# Side-chain chemistry of a minibinder against a DUF1659 protein

The site on this DUF1659 domain-containing protein from Bacillaceae posed a mixed chemical problem: a helix rich in alanine and leucine lay beside strands bearing aliphatic and aromatic groups, with serines, asparagines and charged residues around them. An 87-residue helical minibinder had to accommodate both kinds of surface.

Target sequence: MAVTNKLDTNIRLVYEAGQDEDGKMIVKRKSYNNVNIDATADDIFSAAQALASLCSLPLFTIERNDVTEIIE

Starting binder sequence: SEEDEDDEDKLLDLVFIHLIDAMMYLKKNYKKKMSKEEIIEEFKKYLIEKVKKSGGDGKKVKELIDEGSSDLFDPIVENVKKSKEES

Predicted structure:
């Protein structure tokens, strides 16, 4: 019987960073590796909102990527 | 050049990781009678210490946190209190 083990959680924060001269939204992406695998979506969301307030950049979206292994 | 921007990014990276850990720590140690102010003070202490131990600029983090008002702390406090006010 196979089981899954979560090995790592990576988070990407996507900020609105203004517009280029064509009016297209410029985004900034910051990736965070080795985020606590036990963090809930609420934890990540709350932390991202707090971080965004420090940077004065509007947060556009948050992406979570979990790495899992499948073993017997 | 990029190294200067990388230093600010490194500080924010440390802040983000430790924000998550601080929130999870507070959820484990939060008592329902703690006020918002007490939660914020424990959060600040934890975050600053962790950033310093990770080699970050703890003074700069403290300045950011001290100037960060309800916009910084309300999401944190709400998250901590919500975990303890389950139905």
């Amino acid at each position: 019987m196979a089981v899954t083990n979560k090995l790592d959680t990576n988070i990407r924060l996507v900020y609105e960073a203004g517009q280029d001269e064509d009016g297209k939204m410029i985004v900034k992406r910051k990736s965070y590796n080795n985020v606590n695998i036990d963090a809930t979506a609420d934890d990540i969301f709350s932390a991202a909102q707090a971080l965004a307030s420090l940077c004065s950049l509007p947060l556009f979206t948050i992406e979570r990527n979990d790495v899992t292994e499948i073993i017997e | 050049s990029e190294e200067d921007e990388d230093d600010e990014d490194k500080l924010l990276d440390l802040v983000f990781i430790h924000l998550i850990d601080a929130m999870m720590y507070l959820k484990k140690n939060y008592k329902k009678k703690m006020s918002k102010e007490e939660i914020i003070e424990e959060f600040k202490k934890y975050l600053i210490e962790k950033v310093k131990k990770s080699g970050g600029d703890g003074k700069k983090v403290k300045e950011l946190i001290d100037e960060g008002s309800s916009d910084l702390f309300d999401p944190i406090v709400e998250n901590v209190k919500k975990s303890k006010e389950e139905s």

All structures and binding outcomes were predicted by computation rather than measured. Each candidate was made from, and compared with, the best design so far, called the template. Residues belong to the binder unless marked as the target's.

## Candidate 1

The binder carrying asparagine in place of Asp71 matched the template in predicted binding. Either side chain, on helix 4, only grazed target Ser53, and removing the charge brought no evident benefit. The template was retained.

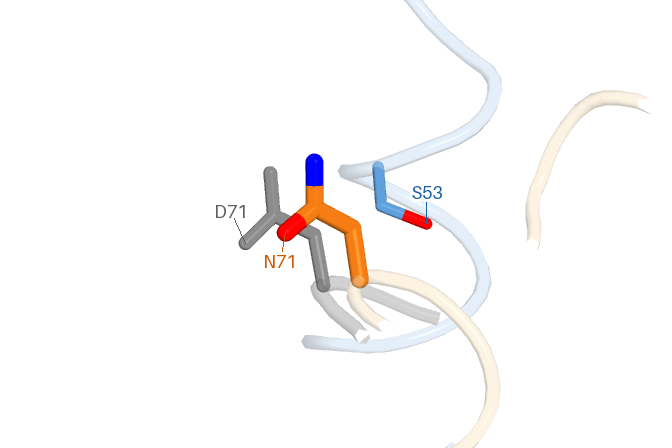
Asparagine (orange) in place of Asp71 (gray), with target Ser53 (blue). Here and below, any dashes link polar atoms that lie close in one sampled model; only those that persist from model to model count as bonds in the text.

## Candidate 2

With lysine in place of Asp71, predicted binding held steady. Lysine likewise only brushed target Ser53. Elsewhere, Asn79 gained a hydrogen bond to target Asp43, and Ile17 lost contact with target Val35. The charge reversal was not adopted.

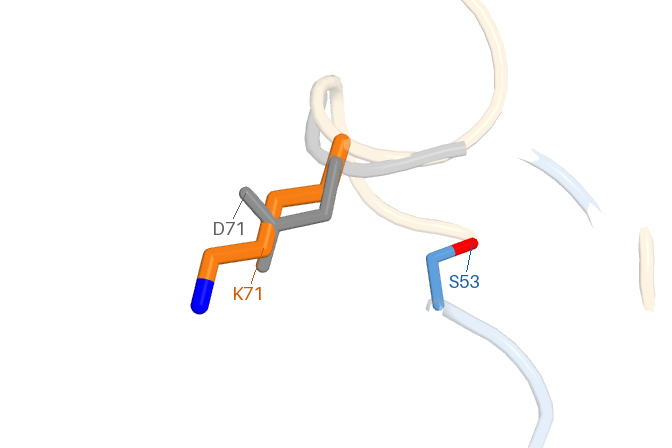
Lysine in place of Asp71, with target Ser53.

## Candidate 3

Relative to the template, glutamine in place of Ser87 did not alter the modelled association. Neither residue at this terminal loop position engaged the target consistently, and serine stayed.

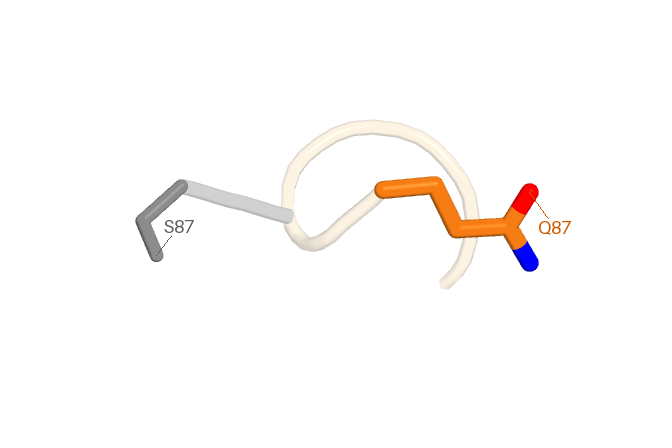
Glutamine in place of Ser87, with the old binder overlaid on the new pose and no target residue nearby.

## Candidate 4

The binder carrying asparagine in place of Asp13 outperformed the template in predicted binding. On helix 1, aspartate had formed a salt bridge with target Lys30. Asparagine exchanged this for a hydrogen bond to the backbone of target Asn33, while still resting against target Tyr32. A neutral amide can donate hydrogen bonds and costs less to bury than a carboxylate, which may explain the gain.

Phe16 also reached target Val35, and Ile20 reached target Ile44, whereas Leu12 lost its packing against target Leu51 and Pro75 its backbone hydrogen bond to target Ser46. This candidate became the template.

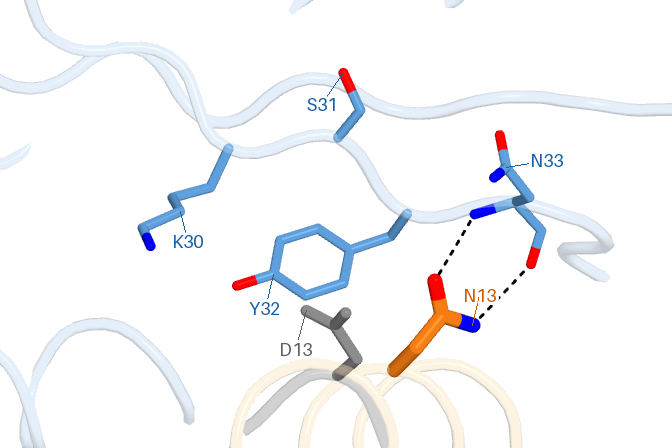
Asparagine in place of Asp13, with target Lys30, Tyr32 and Asn33.

## Candidate 5

With methionine in place of Leu19, predicted binding tightened. In the template, this helix 1 leucine only skimmed target Ala47 and Ala50, but methionine settled against the latter. Its longer, flexible chain plausibly reached the small alanine more easily.

Leu12, Ile20 and Leu72 gained contacts with target Cys55, Asp43 and Ser53, respectively, although Phe16 lost target Leu13. The mutation was carried forward.

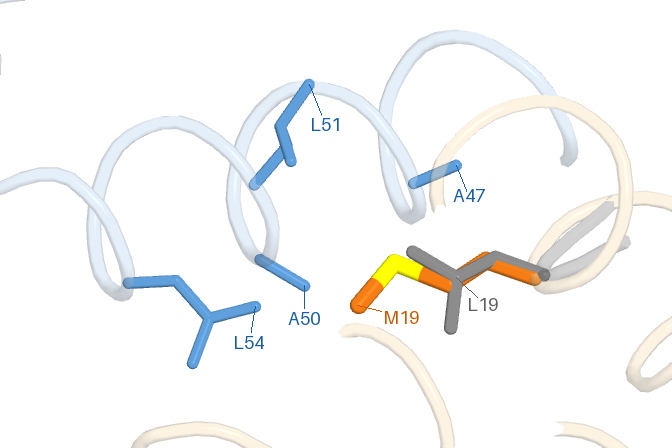
Methionine in place of Leu19, with target Ala47, Ala50, Leu51 and Leu54.

## Candidate 6

Relative to the template, arginine in place of Met23 greatly weakened the predicted association. Methionine on helix 1 had lain against target Asp43, Ser46 and Ala47. Arginine lost the alanine contact while adding a salt bridge to target Asp43 and a hydrogen bond to the backbone of target Asp42. Among other shifts, Asn13 lost its bond to the target backbone and Ile17 left target Val35.

The new polar bonds probably could not repay the cost of fitting a bulky charge into a closely packed position. Met23 was retained.

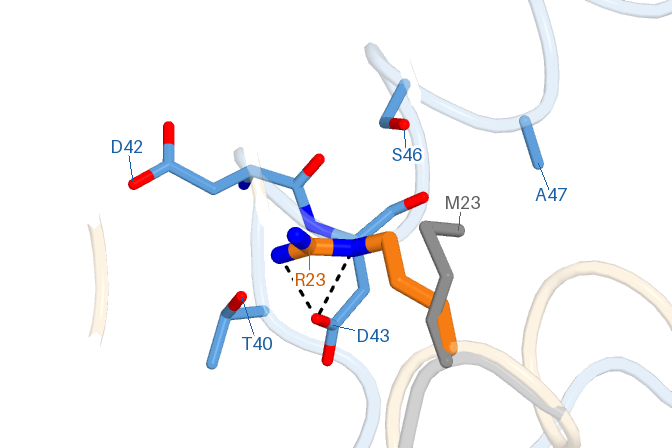
Arginine in place of Met23, with target Asp42, Asp43, Ser46 and Ala47.

## Candidate 7

The binder carrying valine in place of Ile17, lysine in place of Asp71 and leucine in place of Ile76 surpassed the template in predicted binding. Val17 on helix 1 preserved contact with target Val35, as did Leu76 on helix 4 with target Ser46 and Ala50. Lys71 leaned against target Ser53, where aspartate had made no lasting contact.

Nonpolar packing spread as Phe16, Met19 and Leu64 engaged target Leu13, Leu51 and Leu54, respectively, although contacts were lost at Leu12, Met24 and Leu72. A better overall fit seemed plausible, but no single mutation could be credited, and Lys71 alone had been neutral earlier. All three entered the template.

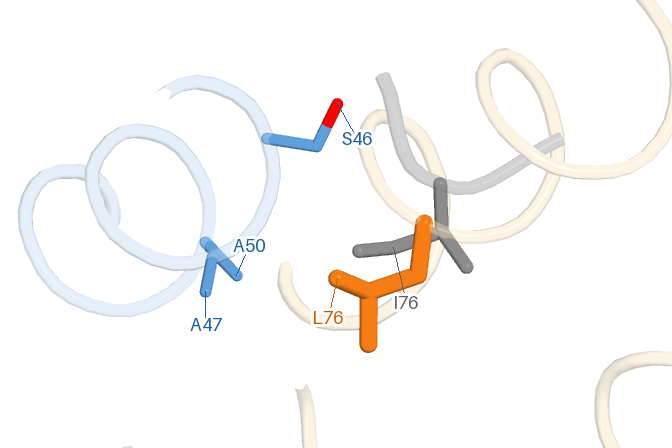
Leucine in place of Ile76, with target Ser46, Ala47 and Ala50.

## Candidate 8

With methionine in place of Glu8, computed binding stayed level. Neither side chain, early in helix 1, made sustained contact with the target, so the added hydrophobic group apparently found no partner. Glu8 remained.

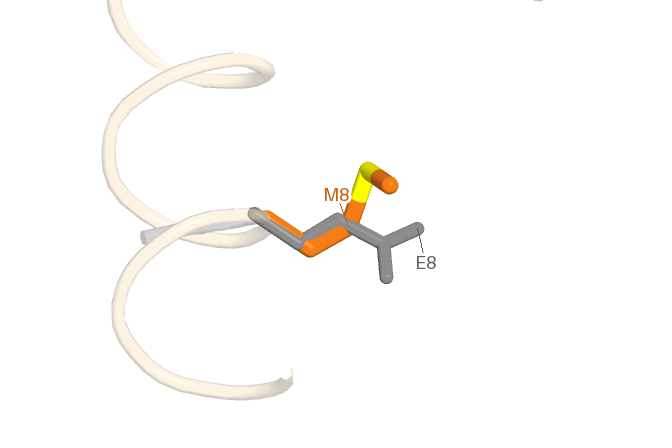
Methionine in place of Glu8, with no target residue close enough to draw.

## Candidate 9

Relative to the template, arginine in place of Met24, alanine in place of Val61 and leucine in place of Lys84 left the predicted association essentially unchanged. Met24 on helix 1 had rested against target loop residues Asn36 and Asp38. Arginine kept only the latter contact and hydrogen-bonded to that residue's backbone, possibly an even exchange. Positions 61 and 84, on helices 3 and 4, stayed outside the interface. None of the mutations was kept.

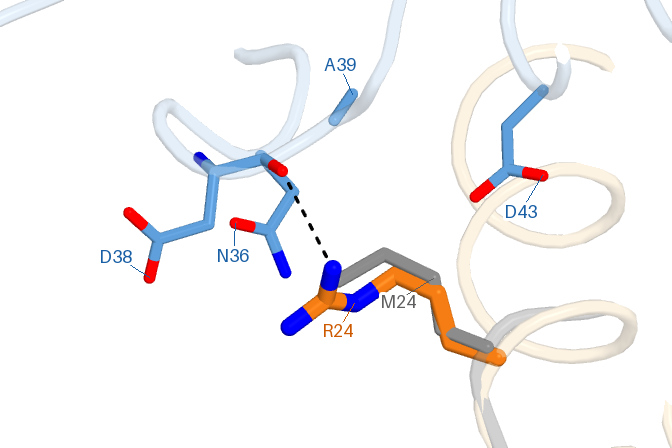
Arginine in place of Met24, with target Asn36, Asp38, Ala39 and Asp43.

## Candidate 10

The binder carrying valine in place of Leu72 underperformed the template in predicted binding. Valine on helix 4 still met target Ala50 and Leu54 and added target Ser53, but Met19 lost target Leu51. The shorter, β-branched side chain may have seated the helices less well, despite new contacts at Leu12 and Pro75. Leu72 was retained.

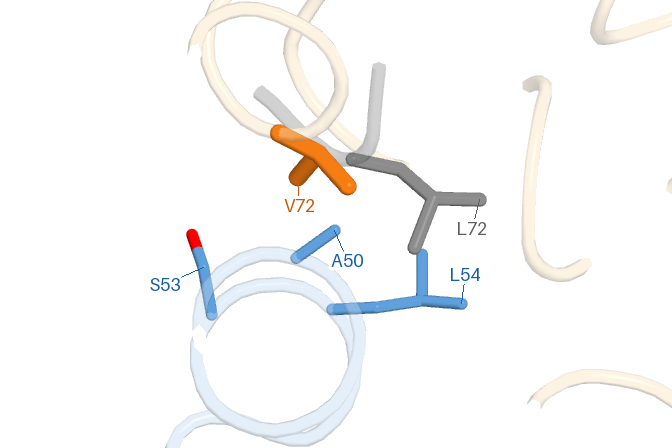
Valine in place of Leu72, with target Ala50, Ser53 and Leu54.

## Candidate 11

With valine in place of Met24, predicted binding became much looser. Local contacts did not explain this: valine kept target Asn36 and Asp38 and added target Ala39, while Lys28 gained a salt bridge to target Asp38.

Further along helix 1, however, Asn13 lost its hydrogen bond to target Asn33, and both Phe16 and Val17 lost target Val35, which Ile20 now touched. This suggested an unfavorable shift of the helix. The mutation was discarded.

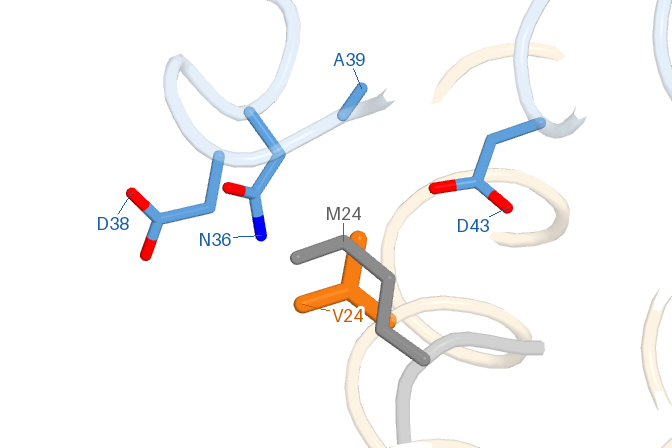
Valine in place of Met24, with target Asn36, Asp38, Ala39 and Asp43.

## Candidate 12

Relative to the template, asparagine in place of Leu12, glutamate in place of Leu64 and histidine in place of Lys71 weakened the modelled association. Position 12 on helix 1 remained in marginal contact with target Tyr32 and Leu51. Glu64 on helix 3 only grazed target Leu54, against which leucine had packed, and His71 lost target Ser53. Reduced cover of the target helix was a plausible cause, but the individual effects could not be separated. The template stood.

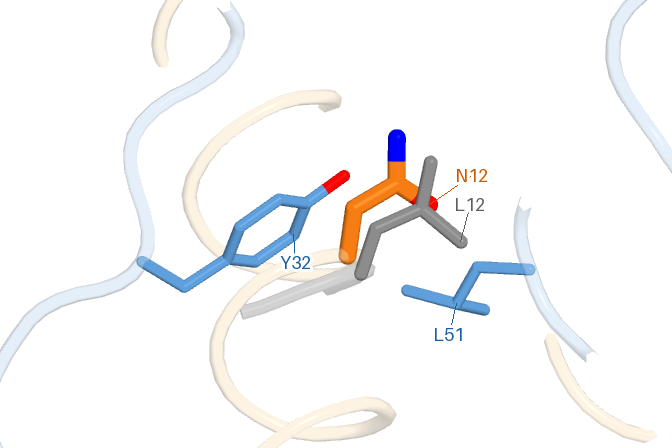
Asparagine in place of Leu12, with target Tyr32 and Leu51.

## Candidate 13

The binder carrying isoleucine in place of Val15, proline in place of Met24 and isoleucine in place of Leu76 roughly equalled the template in predicted binding. Position 15 on helix 1 still skimmed target Leu51. Pro24 gave up the loop contacts and merely brushed target Asp43, while Ile76 kept target Ala50 but lost target Ser46.

The contacts did not explain this tolerance, which was notable because proline usually disrupts helices. Methionine was evidently dispensable at position 24 in this combination. No mutation was adopted.

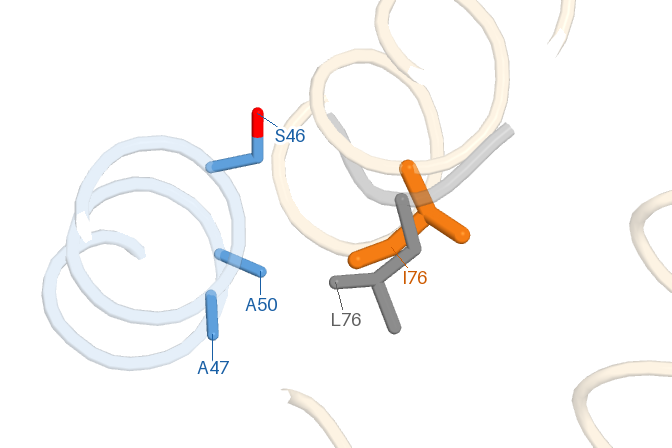
Isoleucine in place of Leu76, with target Ser46, Ala47 and Ala50.

## Candidate 14

With isoleucine in place of Leu64, predicted binding was steady. Contact with target Leu54 became marginal, suggesting that close packing here mattered little, at least while the side chain stayed nonpolar. Leu64 was retained.

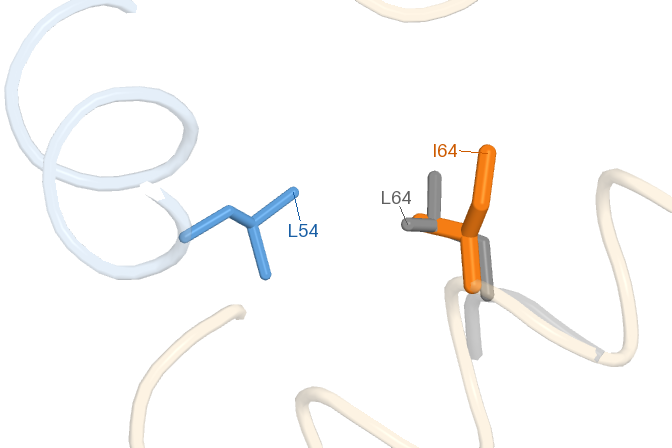
Isoleucine in place of Leu64, with target Leu54.

## Candidate 15

Relative to the template, histidine in place of Phe16 weakened the predicted association. From helix 1, phenylalanine had bridged the target's strands and helix, touching target Ile11, Leu13, Tyr32, Val35, Ala47, Ala48 and Leu51. Histidine kept only target Ile11, Tyr32 and Leu51. Its smaller, more polar ring probably suited this hydrophobic pocket poorly, and Phe16 stayed.

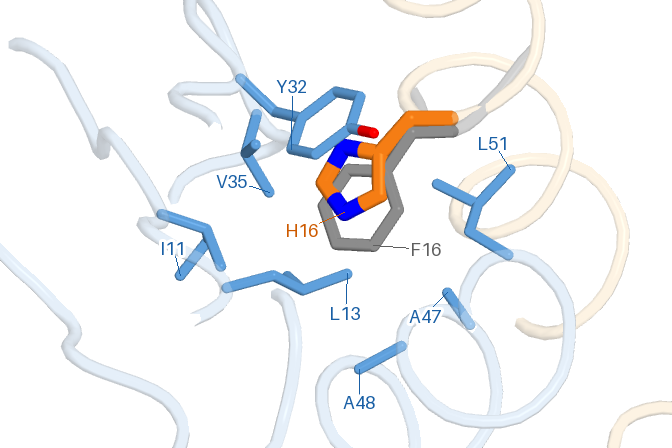
Histidine in place of Phe16, with target Ile11, Leu13, Tyr32, Val35, Ala47, Ala48 and Leu51.

## Candidate 16

The binder carrying glycine in place of Asp21 matched the template in computed binding. Helix 1 lost a hydrogen bond to target Asn36, Phe16 lost target Leu13, and Met24 lost target Asp38. The bond may have offered little advantage over bonding to water. The mutation was not kept.

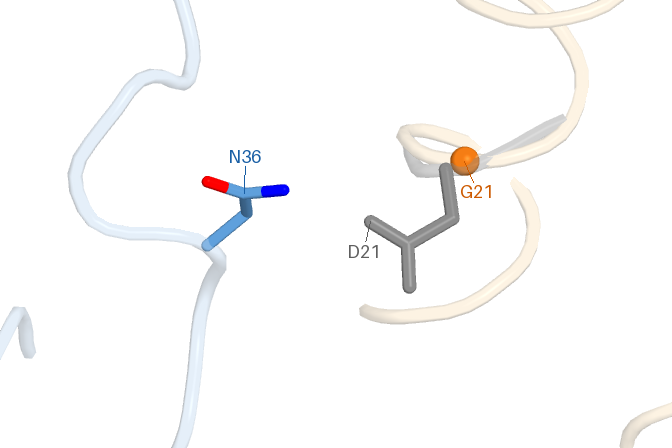
Glycine in place of Asp21, with target Asn36.

## The resulting design and the target's preferences

Candidate 7 was the best overall, with far better predicted binding than the starting design and a confidently modelled interface. It carried Asn13, Val17, Met19, Lys71 and Leu76.

Final sequence: SEEDEDDEDKLLNLVFVHMIDAMMYLKKNYKKKMSKEEIIEEFKKYLIEKVKKSGGDGKKVKELIDEGSSKLFDPLVENVKKSKEES

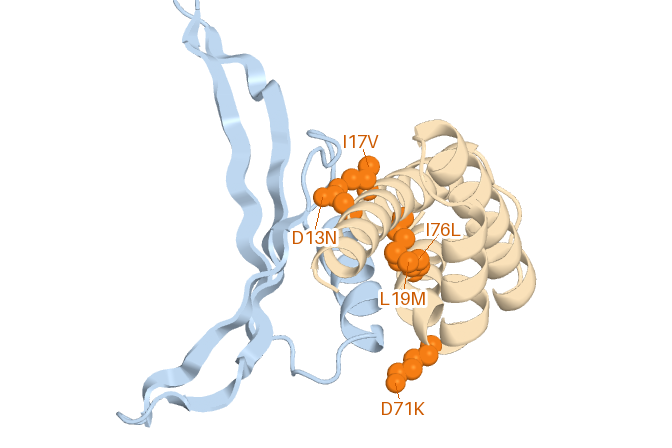
The final complex, with the target pale blue, the binder pale orange and the mutated side chains as orange spheres.

The predictions favored a nonpolar core built on helices 1 and 4: phenylalanine at 16 in the hydrophobic pocket, methionines at 19 and 23 along the target helix, and leucine at 72. Val17, Ile20 and Leu76 completed this surface. At its edge, a neutral amide was preferred to a carboxylate at 13. Asp9, Lys27 and Asn79 supplied polar contacts but were never varied.

The predictions disfavored histidine at 16, arginine at 23, valine at 24 or 72, and the combined polar mutations at 12, 64 and 71. Mutations away from the interface offered no evident gain, and added salt bridges did not rescue candidates in which helix 1 lost its bond to the backbone of target Asn33.